Biochemist: The target is a gamma-butyrobetaine hydroxylase-like N-terminal domain-containing protein from Actinomycetota, and the binder is a nanobody, numbered sequentially.

Target: MSPSASERQPDVTDITIERATMELRLEFDDGLSGTIGLTELRLNCPCATCRAARQAGRAPWPTSNSQQTLELTDASLVGAWGLGITWNDGHATGIYPFASLHDWIRLGRPGFTPDSGLGN

Starting nanobody: QVQLQESGGGLVQAGGSLRLSCAASGRISNPHVMGWYRQAPGKEREFVATIAGRTNTNYADSVKGRFTISRDNAKNTVYLQMNSLKPEDTAVYYCAATNRIRRSGTYPVSDMDYWGQGTQVTVSS

In silico complex, binder last:
Amino acid sequence: MSPSASERQPDVTDITIERATMELRLEFDDGLSGTIGLTELRLNCPCATCRAARQAGRAPWPTSNSQQTLELTDASLVGAWGLGITWNDGHATGIYPFASLHDWIRLGRPGFTPDSGLGN
Amino acid sequence: QVQLQESGGGLVQAGGSLRLSCAASGRISNPHVMGWYRQAPGKEREFVATIAGRTNTNYADSVKGRFTISRDNAKNTVYLQMNSLKPEDTAVYYCAATNRIRRSGTYPVSDMDYWGQGTQVTVSS
């Protein structure tokens, strides 16, 4: 789900993968900055499969009985609006809209707004 | 912290080839961006090539078509294949790394957080 062409979507200026603390650090053009834990990002992946799992009361990760430490294996910008993340469990379908990440940092939890791209 | 060690430099005739390697090690061993920068005597260090993630590459115009950057994440190693070498390619080549993700997809010297010691490449005419 791409963000709409609505007004005043915050734009990301810097993203840093903080591997020692397992966090993603973000800075936005309106001056907001903060971190989101990698595990929290994985558990709240916005893709349809992960949303369905959470709606059914199941955690989207771990995906097997074998416990492994979660790792971000790749990250890329998707268009002008989102961050795609690939995880070491093979999951790669989540694209996190910048507006949704902005709301997350501002609220301190995954947030949804009409313009976030993470709507129900 | 990431530690970077270059190898593969040397002396080569113009038109020849060299392959540089850079191994990343340390407590955190998989930097998001790795790349090559070079410094000729009396000049400032300049961008040569970067690879972000597995396949997102970028090259300086002066080396496009002659140099290829690649990466083996299982070995935490980045490579620079340098073909059709010219005397103007003579420089110390530095490996560098960062965990930043830039909107532009380009990583100037100032964006790189970790640096190797450098390896000399000399291209004789």

Where is the site?

Structural biologist: Mainly along two target strands and their loops, spanning D11 to R19 and L72 to A80, plus helical F98. All structures and outcomes here are computed, not measured. Each trial edits the incumbent, the best design so far.

Biochemist: How would you classify the effect of I28S with R103N?

Structural biologist: Predicted binding decreases. In CDR3, R103 forms a salt bridge with target D11 and contacts L77, A80 and F98; asparagine keeps only L77. In CDR1, S28 retains target R19 but loses A20, and the pose shifts. The starting design stays.

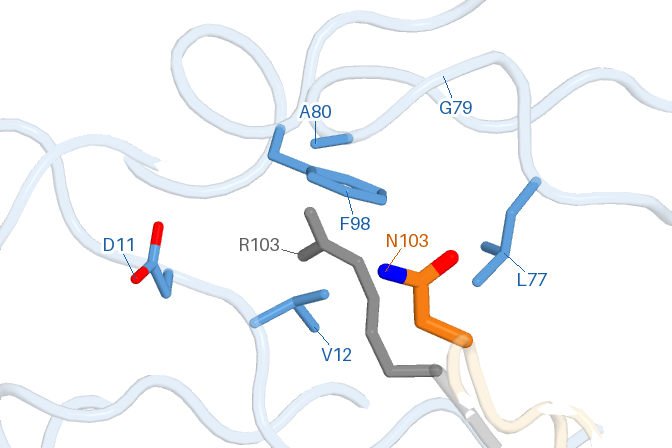
R103N near target D11, L77, A80 and F98, with the old side chain gray, the new orange and target residues blue. Each close-up shows one of several predicted models, with close polar atoms joined by dashes; a bond that most other predictions lack is treated as absent in the text.

Biochemist: Does A52L with R103K disrupt association?

Structural biologist: No, predicted association is greatly promoted, and both edits carry forward. In CDR2, leucine rests against target A75, S76 and L77, where alanine had no stable contact. K103 keeps target D11, A80 and F98, and trades L77 for V12 and T13, including a backbone hydrogen bond with T13. Either edit could drive the gain.

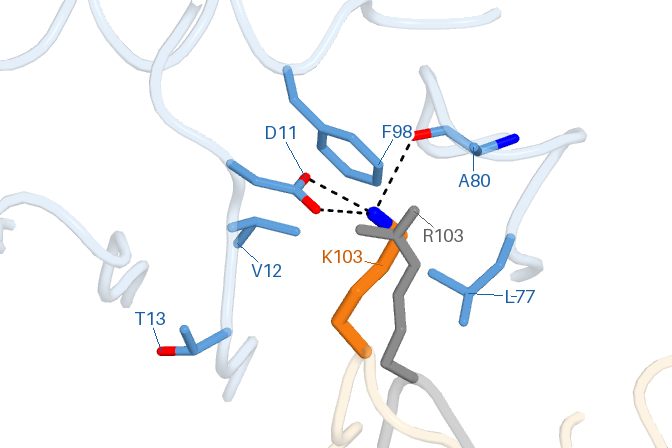
R103K among target D11, V12, T13, A80 and F98.

Biochemist: Does S29D with N30V raise, lower or preserve binding?

Structural biologist: It roughly preserves predicted binding, so the incumbent stays. CDR1 position 29 exchanges hydrogen bonds to target R19 and E71 for a salt bridge with R19, perhaps an even trade. Position 30 only grazes R19 either way.

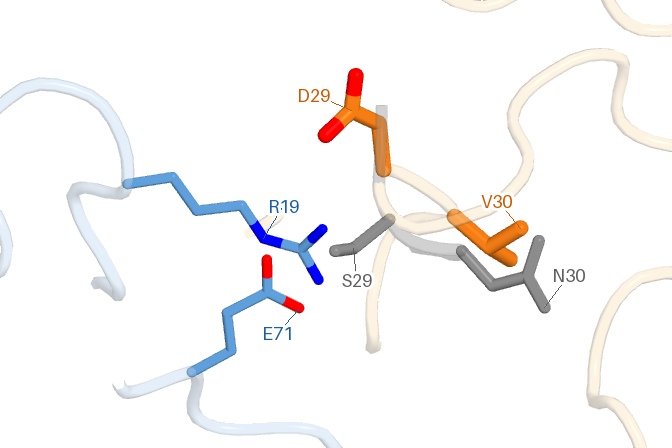
S29D and N30V beside target R19 and E71.

Biochemist: Does I28E with R100H leave affinity intact?

Structural biologist: Yes, modelled affinity is about the same, and neither edit is kept. E28 turns a faint contact with target R19 into a salt bridge. In CDR3, H100 replaces a salt bridge to target D14 with a hydrogen bond and packing. These changes may offset each other.

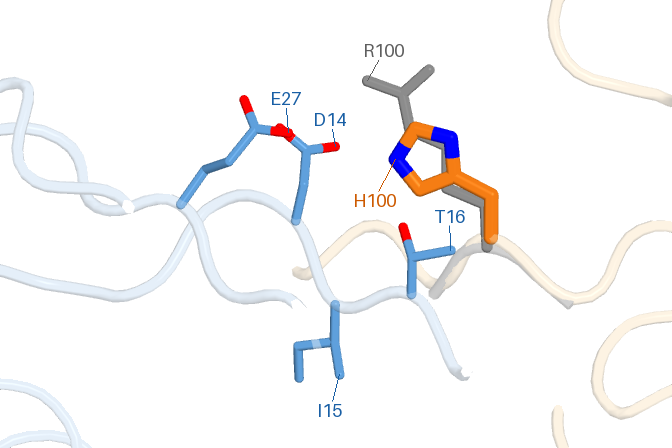
R100H near target D14 and T16.

Biochemist: How would you classify I101V with K103F?

Structural biologist: Predicted binding decreases sharply, with no reliable pose to inspect. The incumbent's I101 nestles against target I15, I17 and L77, while K103 pairs with target D11. Shrinking one and neutralizing the other plausibly undermines CDR3.

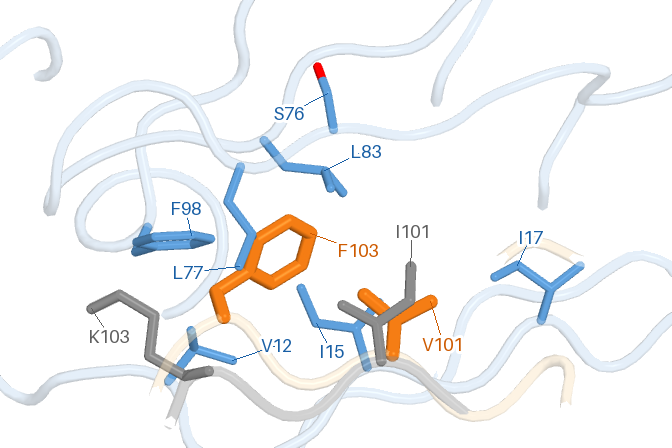
I101V and K103F overlaid on the earlier pose, near target I15, L77 and F98.

Biochemist: Does R100K with R102Y disrupt association?

Structural biologist: Yes, severely in the prediction, and no dependable pose emerges. Both CDR3 arginines form salt bridges with target D14. Lysine keeps the charge and tyrosine loses it, but their effects cannot be separated.

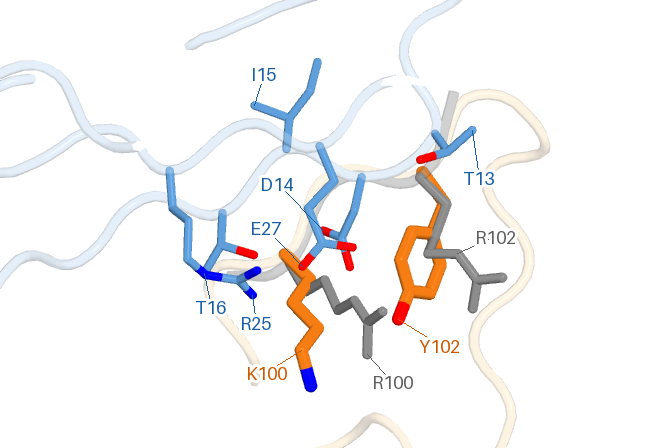
R100K and R102Y around target T13, D14 and T16.

Biochemist: Does G53A with K103H raise, lower or preserve binding?

Structural biologist: It lowers computed binding greatly. H103 touches only target L77, giving up lysine's salt bridge and hydrogen bonds, perhaps because histidine is shorter and mostly neutral. CDR2 position 53 remains peripheral, though neighboring L52 loses target A75 and S76.

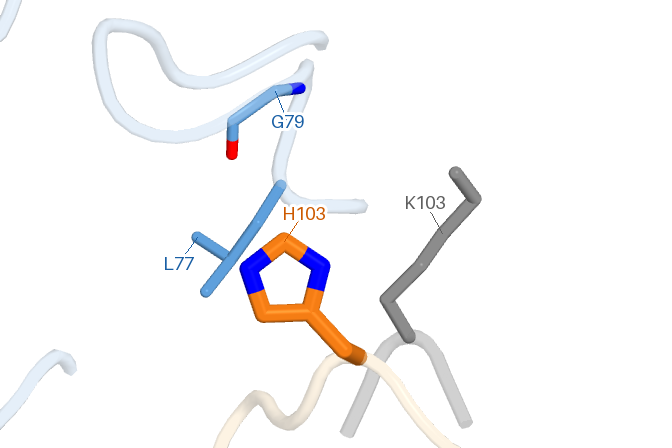
K103H near target L77 and G79, with the old binder overlaid on the new pose.

Biochemist: Is affinity intact after H32Q with K103I?

Structural biologist: No, predicted affinity drops steeply, and the placement is uncertain. The incumbent's H32, in CDR1, contacts target I17 and D74 and hydrogen-bonds to R19. Glutamine may disturb that, and isoleucine cannot replace lysine's charge at target D11.

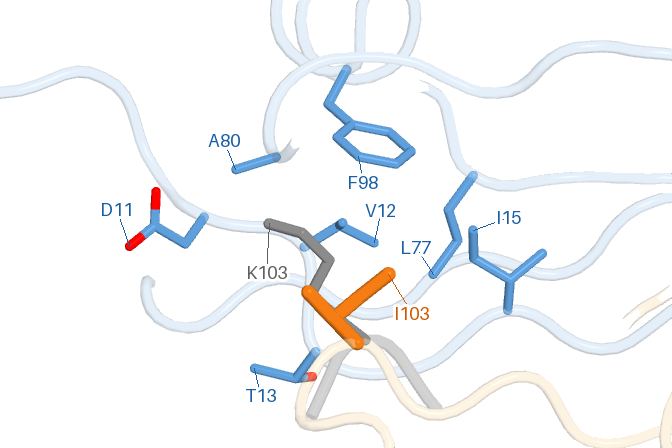
K103I among target D11, V12, A80 and F98.

Biochemist: How would you classify S29W with L52D?

Structural biologist: Predicted binding decreases. W29 loses serine's hydrogen bonds to target R19 and E71, and D52 merely brushes target S76 and L77. A carboxylate probably suits leucine's patch poorly. Binder R54 gains contacts with target S76 and V78, but the incumbent stands.

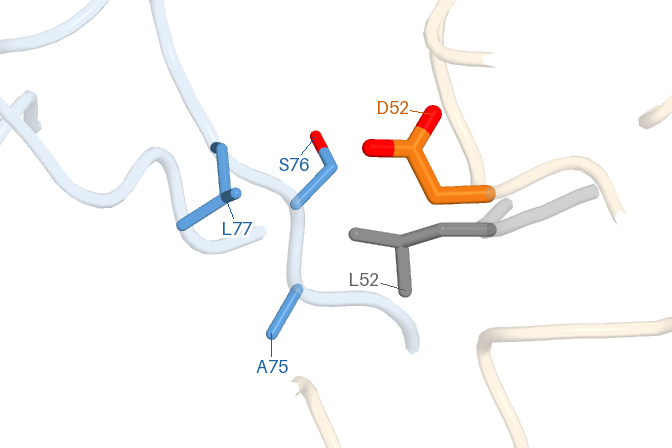
L52D beside target A75, S76 and L77.

Biochemist: Does H32M with R100W disrupt association?

Structural biologist: Yes, modelled association is badly disrupted, leaving no trustworthy pose. The edits remove H32's ring from beside target I17 and R100's charge from target D14. Since histidine was tolerated at 100, tryptophan's bulk or the methionine may matter more than charge.

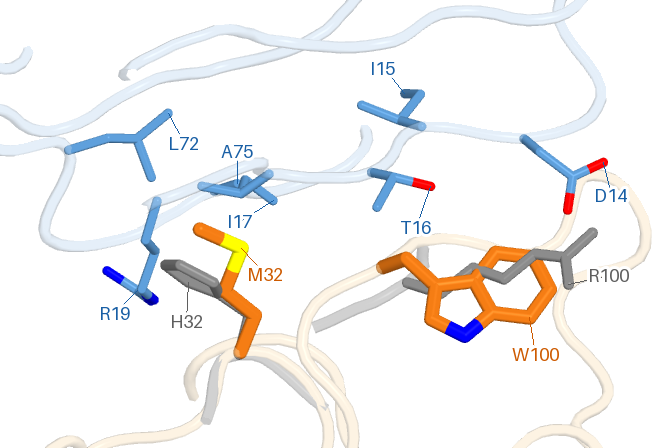
H32M and R100W overlaid on the earlier pose, near target D14, I17 and R19.

Biochemist: Does I28L with N56I raise, lower or preserve binding?

Structural biologist: It lowers predicted binding. In CDR2, N56 hydrogen-bonds to the backbone of target L77; nonpolar isoleucine loses that bond and hardly reaches L77. Position 28 loses its faint contact with target R19, and binder L52 slips off target A75 and S76.

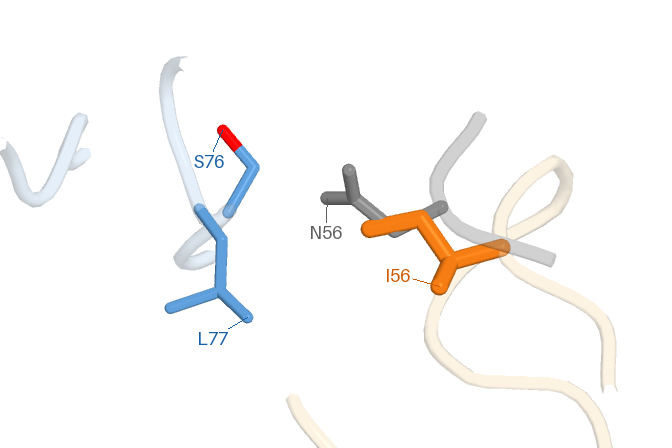
N56I beside target S76 and L77.

Biochemist: Does N30W with H32P leave affinity intact?

Structural biologist: Predicted affinity actually increases, making this the incumbent. W30 forms a backbone hydrogen bond with target R19, which asparagine only skimmed. P32 keeps target I17 but loses D74 and R19. With gains and losses elsewhere too, the contacts don't clearly explain the improvement.

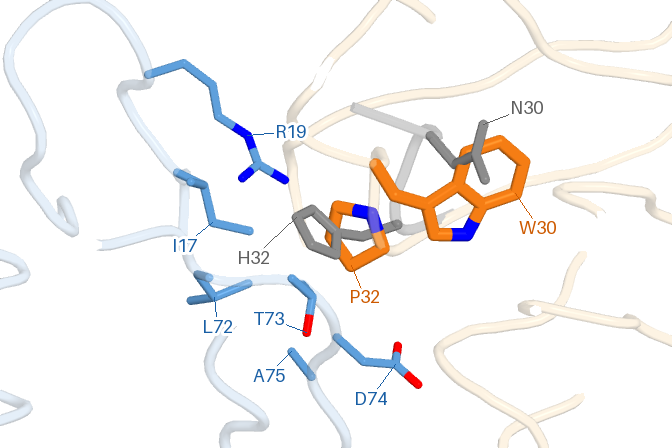
N30W and H32P near target I17, R19, L72 and D74.

Biochemist: How would you classify R102N with K103F?

Structural biologist: Computed binding decreases greatly, without a credible pose. Both positive charges go, and with them the salt bridges to target D14 and D11, probably leaving that acidic stretch poorly matched.

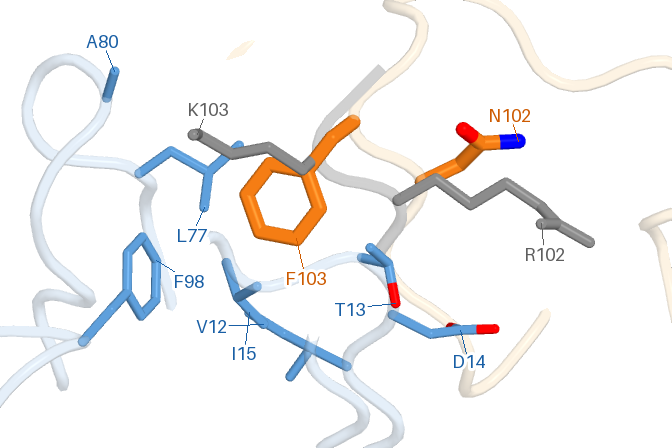
R102N and K103F near target V12, D14 and F98.

Biochemist: Does G53A with K103E disrupt association?

Structural biologist: Yes, predicted association suffers heavily, and the pose is unresolved. Glutamate would put negative charge where lysine meets target D11, suggesting repulsion. G53 only grazes target D74 and A75, but alanine there may also contribute.

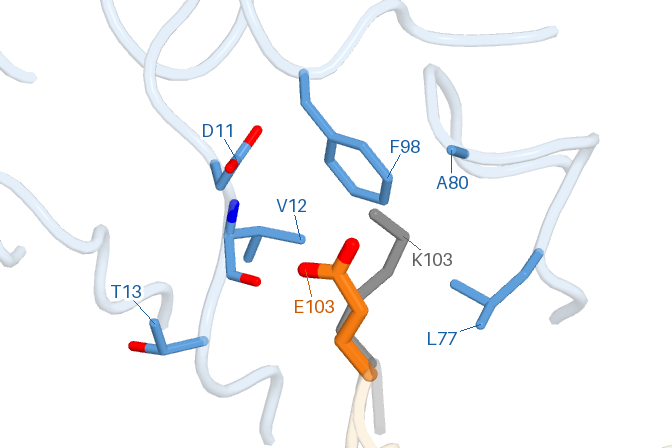
K103E among target D11, T13, A80 and F98.

Biochemist: Does P31E with N99F raise, lower or preserve binding?

Structural biologist: It raises predicted binding, and both edits are kept. In CDR1, E31 forms a salt bridge with target R19, which proline scarcely reached. In CDR3, F99 keeps the backbone hydrogen bond to target I17, gives up R19 and moves its packing to T16. Binder W30 also settles against target I17 and L72. Neither edit can be credited alone.

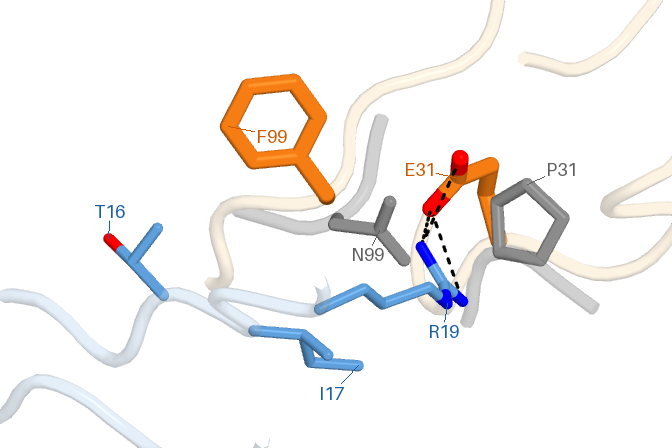
P31E and N99F beside target T16, I17 and R19.

Biochemist: Is affinity intact after R100T with I101T?

Structural biologist: No, expected affinity falls sharply, with no convincing pose. The incumbent's R100 lies against target D14, and its I101 against target I15 and L77. Smaller, polar threonine likely fits that hydrophobic pair poorly.

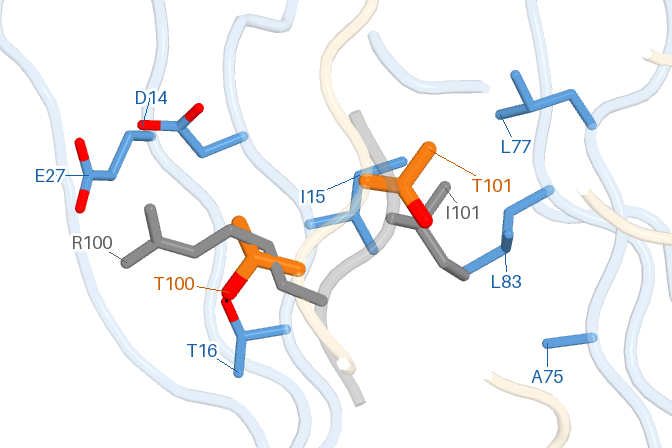
R100T and I101T near target D14, I15 and L77.

Biochemist: Which design ranks best overall?

Structural biologist: The one carrying N30W, P31E, H32P, A52L, N99F and R103K. It is predicted to bind far better than the start, with a confidently modelled interface.

Final nanobody: QVQLQESGGGLVQAGGSLRLSCAASGRISWEPVMGWYRQAPGKEREFVATILGRTNTNYADSVKGRFTISRDNAKNTVYLQMNSLKPEDTAVYYCAATFRIRKSGTYPVSDMDYWGQGTQVTVSS

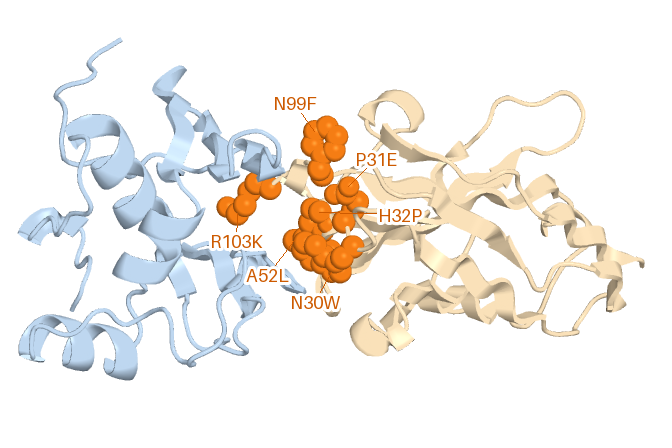
The final complex, with the target pale blue, the binder pale orange and side chains differing from the start as orange spheres.

Biochemist: What does this target want from a binder?

Structural biologist: Edits came in pairs, so individual preferences are inferred. The predictions favor a CDR3 whose backbone pairs with target T13, I15 and I17 through K103, hydrophobic I101 and F99, while K103 and R102 bring positive charge to target D11 and D14. In CDR2, they favor leucine at 52 against target A75 to L77, and a hydrogen-bonding asparagine at 56. In CDR1, they favor W30 and P32 over target I17, with acidic E31 facing target R19.

They disfavor neutral or acidic residues at 103, uncharged ones at 102, smaller ones at 101 and aspartate at 52. Position 100 accepts arginine or histidine, whereas designs with lysine, tryptophan or threonine there rank far worse.